# Designing a minibinder against aureocin A53

The target is the bacteriocin aureocin A53, from Paenibacillus.

Target sequence: MIAKIIAYIIKYGSKAWDVIKVAIGSAWSSFKAAWDAGVWKATQWLVERSVYVEIIYEALKAVFGDN

Starting binder: SPEEDALERIIDALLNVDEGNRDQLLSIARDTLSLARVTSDSDILRKLTTVINTVGIIAGMNGLLNRELTSVIEEAMRILKEKQ

All structures and effects on binding described here are computed predictions, not measurements.

## 1. G56A and M77K

Together, G56A in binder helix 3 and M77K in helix 4 are predicted to boost binding over the starting design. Neither position steadily touches the target before or after, so contacts do not explain the gain. Alanine favors a helix more than glycine does, which may help, but neither mutation is tested alone. This mutant becomes the reference, the best design so far, on which new mutants are built and against which they are judged.

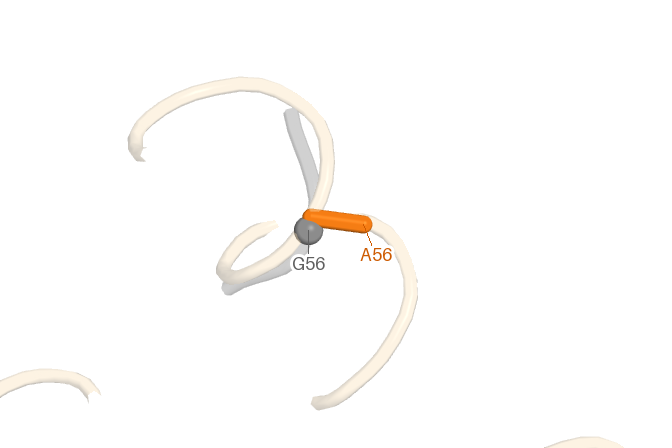
Close-up of G56A, with the old side chain in gray and the new in orange; target residues, blue elsewhere, are too distant to appear. Each close-up shows one of several predicted models, with close polar atoms joined by dashes; a bond that most other predictions lack is treated as absent in the text.

## 2. N53T

N53T, in helix 3, gives a predicted loss and is dropped. Asn53 only grazes target Val39, whereas threonine packs against it. Closer contact with this hydrophobic residue is evidently not enough to improve the design.

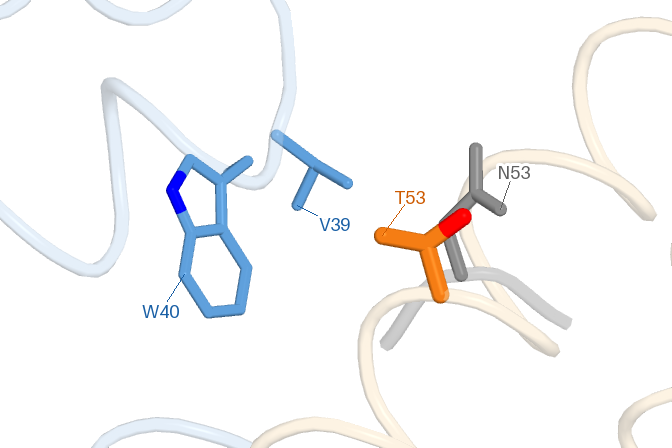
N53T beside target Val39 and Trp40.

## 3. I11D and L14M

The helix 1 pair I11D and L14M is predicted to diminish binding sharply, so the reference stands. In the reference, Ile11 rests against target Ile10 and Lys11, and Leu14 against target Ala7. The mutant cannot be placed reliably on the target. Burying a carboxylate beside Ile10 could be costly, although the methionine may contribute too.

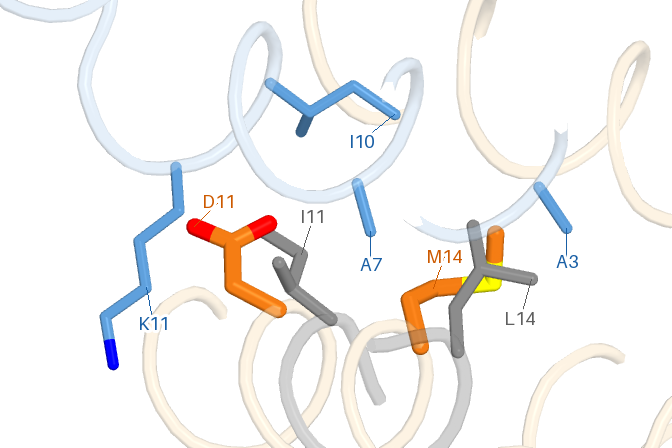
I11D and L14M with target Ala3, Ala7, Ile10 and Lys11.

## 4. L14V and L15Q

Combining L14V and L15Q in helix 1 brings a large predicted loss, and neither is kept. The shorter Val14 only brushes target Ala3 and Ala7. Leu15 lies against target Lys4, Ala7 and Tyr8; glutamine preserves its backbone hydrogen bond to Lys4 but packs only against Ala7 and Asn67. Binder Ile11 also loses target Lys11, and binder Glu19 loses its hydrogen bonds to target Met1 and Ile2. Thinner hydrophobic packing may loosen this whole stretch.

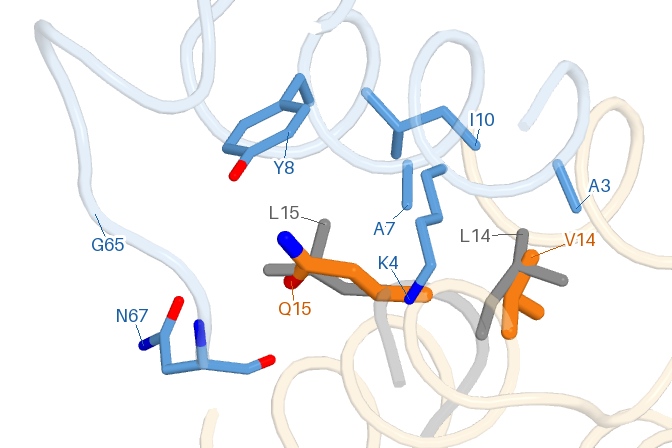
L14V and L15Q among target residues including Ala3, Lys4, Ala7, Tyr8 and Asn67.

## 5. I11T and E19H

I11T with E19H is predicted to diminish binding greatly and is set aside. Glu19, in the loop after binder helix 1, hydrogen-bonds to the backbone of target Met1, Ile2 and Ala3. A carboxylate suits such a spot, where backbone NH groups lie exposed at the start of a helix. Histidine probably substitutes poorly, and threonine offers target Ile10 less hydrophobic surface, but the mutant's placement is too uncertain to check either idea.

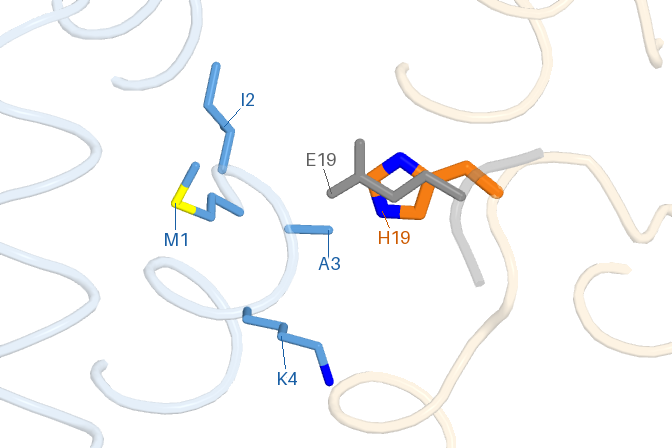
E19H near target Met1, Ile2, Ala3 and Lys4.

## 6. E19W

On its own, E19W produces a large predicted loss, so glutamate stays. Tryptophan packs against target Ile2 and Ala3 but makes none of the glutamate's hydrogen bonds, and binder Thr54 loses contact with Ala3. Hydrophobic bulk apparently cannot replace a polar cap on the target's N-terminus.

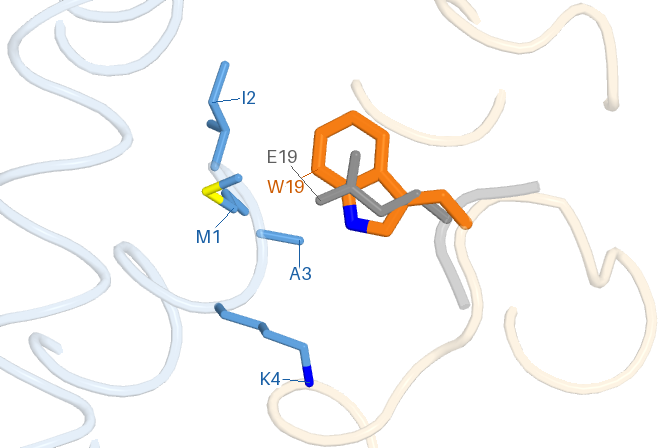
E19W with target Met1, Ile2, Ala3 and Lys4.

## 7. N53D

N53D is predicted to boost binding and joins the reference. Aspartate packs against target Val39, which asparagine only grazes. Since threonine also packs there and fares worse, that contact cannot be the whole explanation. A negative charge may suit this lysine-rich target, though no salt bridge from Asp53 appears.

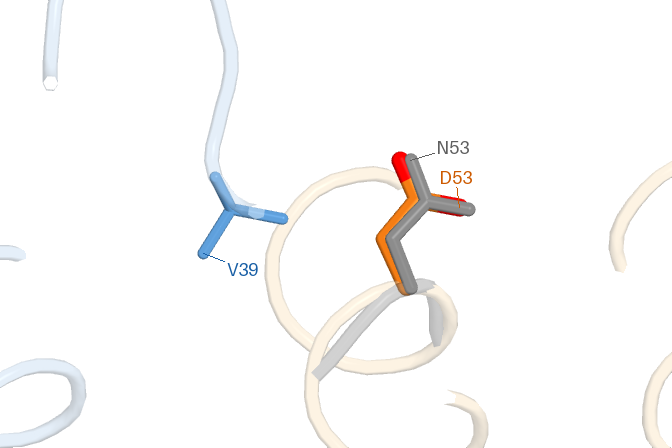
N53D next to target Val39.

## 8. I11R and L15F

A large predicted loss follows from I11R with L15F, and both are discarded. Arg11 holds on to target Ile10 and hydrogen-bonds to its backbone, but leaves Lys11, perhaps through charge repulsion. Phe15 spreads over target Ala7, Tyr8, Lys11, Tyr12 and Asn67 while giving up the hydrogen bond to Lys4. Binder Asp53 gains target Trp40, but binder Leu14, Asn16 and Glu19 lose their links to Ala7, Asn67 and Met1, respectively. The larger side chains may shift helix 1 out of place.

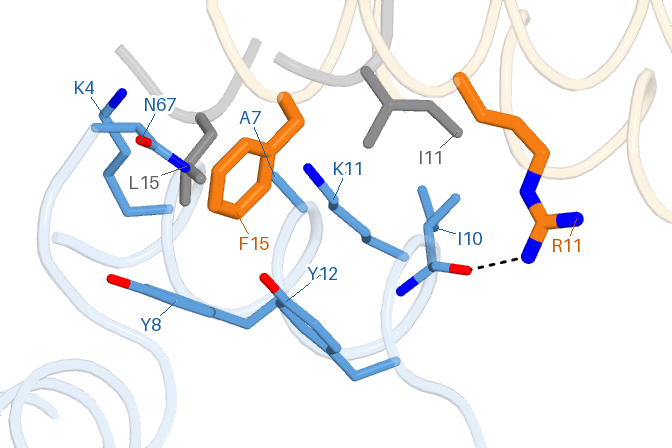
I11R and L15F with target Lys4, Ala7, Tyr8, Ile10, Lys11, Tyr12 and Asn67.

## 9. I11Y and E19I

Pairing I11Y with E19I is predicted to diminish binding severely, leaving the reference unchanged. No dependable bound arrangement emerges. Isoleucine's side chain cannot reproduce the hydrogen bonds of Glu19, and tyrosine may be too large for the space beside target Ile10 and Lys11.

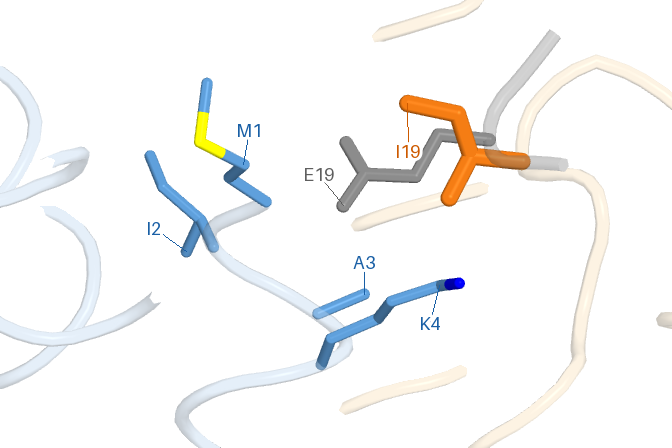
E19I alongside target Met1, Ile2, Ala3 and Lys4.

## 10. M61I

For M61I, in helix 3, the result is a predicted loss, and methionine is retained. Both side chains merely skim target Thr43 and Val47, and binder Val17 even gains a backbone hydrogen bond to target Lys4. The contacts leave this loss unexplained.

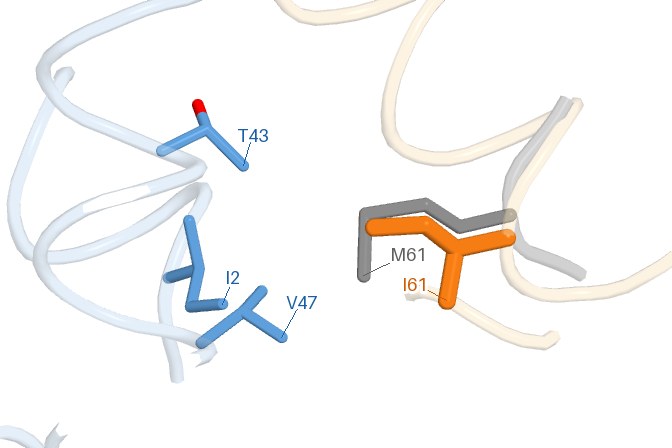
M61I near target Ile2, Thr43 and Val47.

## 11. T50F

T50F, also in helix 3, is predicted to diminish binding strongly and is not kept. Threonine and phenylalanine both sit against target Ile10, Trp35 and Val39. This patch is hydrophobic, but the ring reaches no new partner and may crowd a space that threonine already fills.

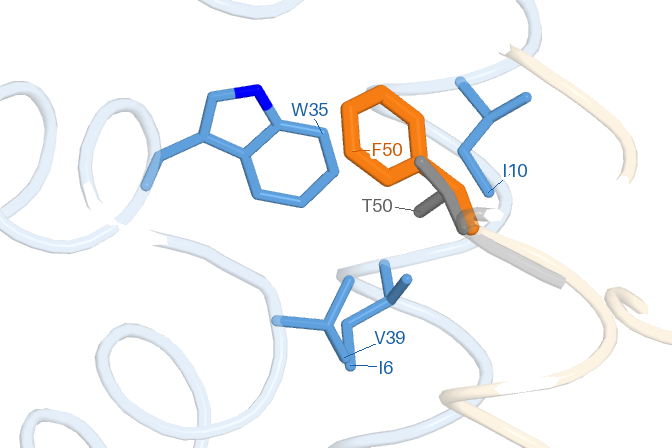
T50F with target Ile6, Ile10, Trp35 and Val39.

## 12. D12G and L14E

D12G and L14E, both in helix 1, yield a predicted loss, so the reference holds. Glycine removes the salt bridge from Asp12 to target Lys11. Glu14 keeps the leucine's contact with target Ala7 and adds Ala3, but sets a charge against nonpolar methyl groups. Either change could be responsible. Nearby, binder Asn16 loses target Asn67, while binder Val17 gains the hydrogen bond to Lys4.

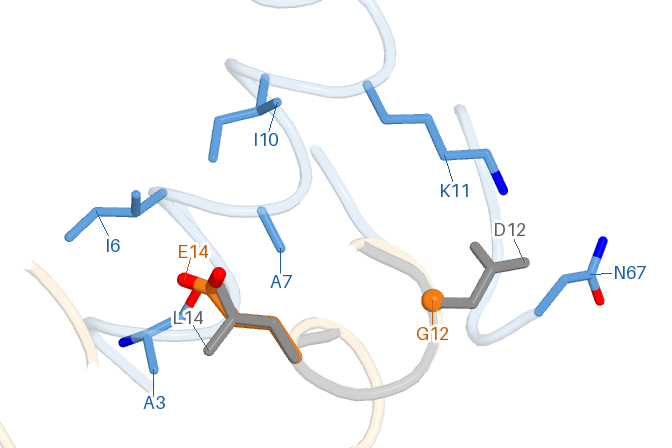
D12G and L14E with target Ala3, Ile6, Ala7, Ile10, Lys11 and Asn67.

## 13. T54L

The helix 3 mutation T54L is predicted to diminish binding and is dropped. Like threonine, leucine meets target Ala3 and Ile6. However, binder Leu15 no longer packs against target Lys4, nor binder Thr50 against Trp35, suggesting that the extra bulk nudges the chains apart.

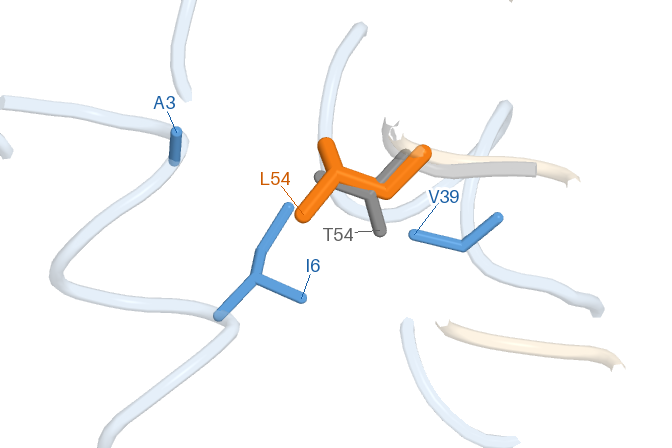
T54L beside target Ala3, Ile6 and Val39.

## 14. L14T and T54W

With L14T and T54W, the predicted loss is large, and neither carries forward. Thr14 scarcely reaches target Ala7, which leucine covers. Trp54 retains target Ala3 and Ile6 and hydrogen-bonds to the Ala3 backbone, but binder Glu19 loses its bonds to Met1 and Ala3. Both reduced packing and a disturbed cap plausibly contribute.

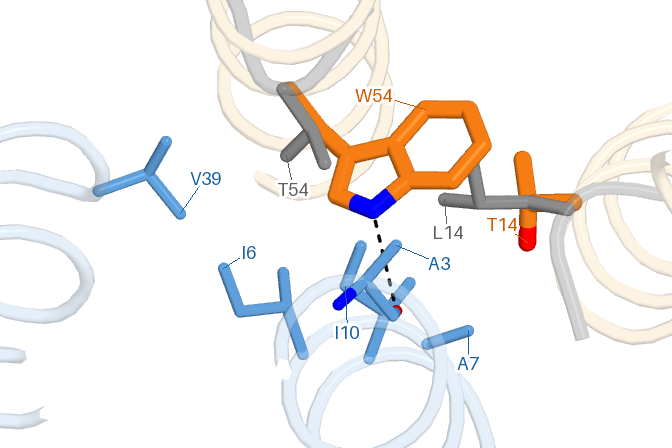
L14T and T54W with target Ala3, Ile6, Ala7, Ile10 and Val39.

## 15. T54M

T54M leads to a predicted loss, so Thr54 remains. Methionine also lies against target Ala3 and Ile6, but binder Glu19 loses its hydrogen bond to Ala3. Every larger residue tried here comes with losses elsewhere, which suggests that room is limited even for a flexible side chain.

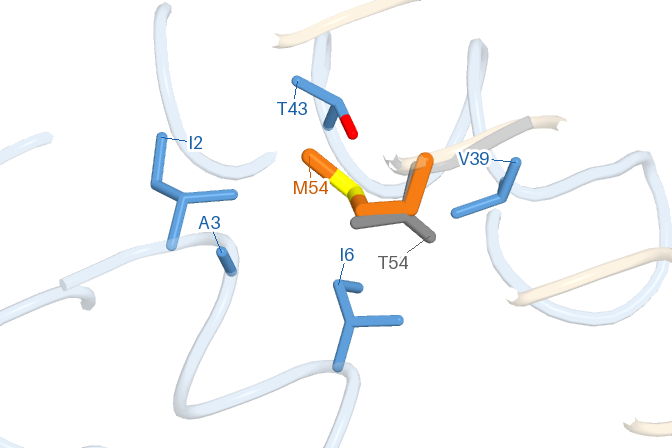
T54M among target Ile2, Ala3, Ile6, Val39 and Thr43.

## 16. I11V and L25F

I11V with L25F is predicted to boost binding, and this mutant becomes the reference. Val11 keeps the isoleucine's contacts with target Ile10 and Lys11 and adds Ala7. Position 25, in binder helix 2, has no lasting target contact as either residue. Valine may let helix 1 settle closer, or phenylalanine may act through the binder's fold; the two effects cannot be separated. Binder Val17 gains the backbone hydrogen bond to target Lys4, but that bond also accompanies the losses in mutants 10 and 12.

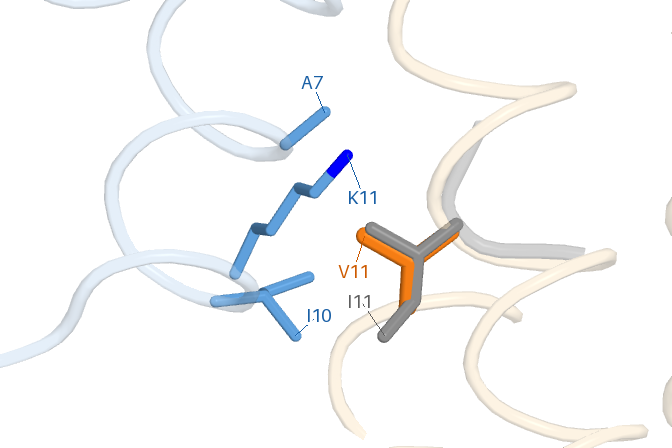
I11V with target Ala7, Ile10 and Lys11.

## What this target wants from a binder

The best design is mutant 16, which carries I11V, L25F, N53D, G56A and M77K and shows a large predicted gain over the start.

Final binder: SPEEDALERIVDALLNVDEGNRDQFLSIARDTLSLARVTSDSDILRKLTTVIDTVAIIAGMNGLLNRELTSVIEEAKRILKEKQ

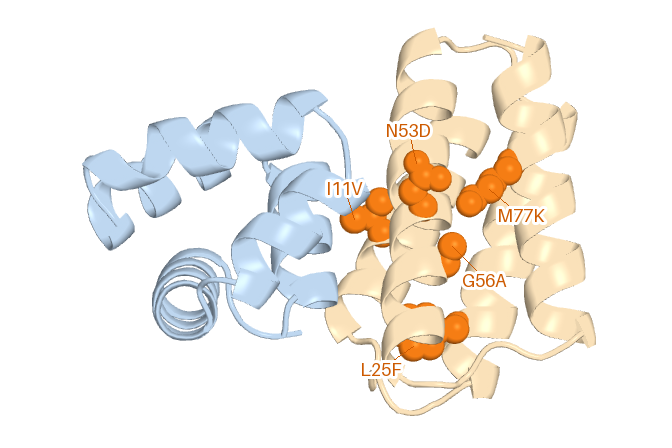
The final complex, with the target in pale blue, the binder in pale orange and side chains that differ from the start as orange spheres.

Along binder helix 1, the predictions favor aliphatic side chains facing the target surface around Ala7 and Ile10: valine or isoleucine at 11 and leucine at 14 and 15, with Asp12 pairing with target Lys11. These preferences are tentative, since all come from double mutants. In the following loop, the predictions favor Glu19 as a cap for the target's N-terminal backbone.

On helix 3, they favor compact threonines at 50 and 54, aspartate at 53 and methionine over isoleucine at 61. Binder Lys47, Ile57 and Ile58 supply further packing but are never varied.

The changes to avoid, by these predictions, are replacing Glu19, adding bulk at 50 or 54, and probably putting polar, charged or aromatic residues at 11, 14 or 15 in place of aliphatic ones.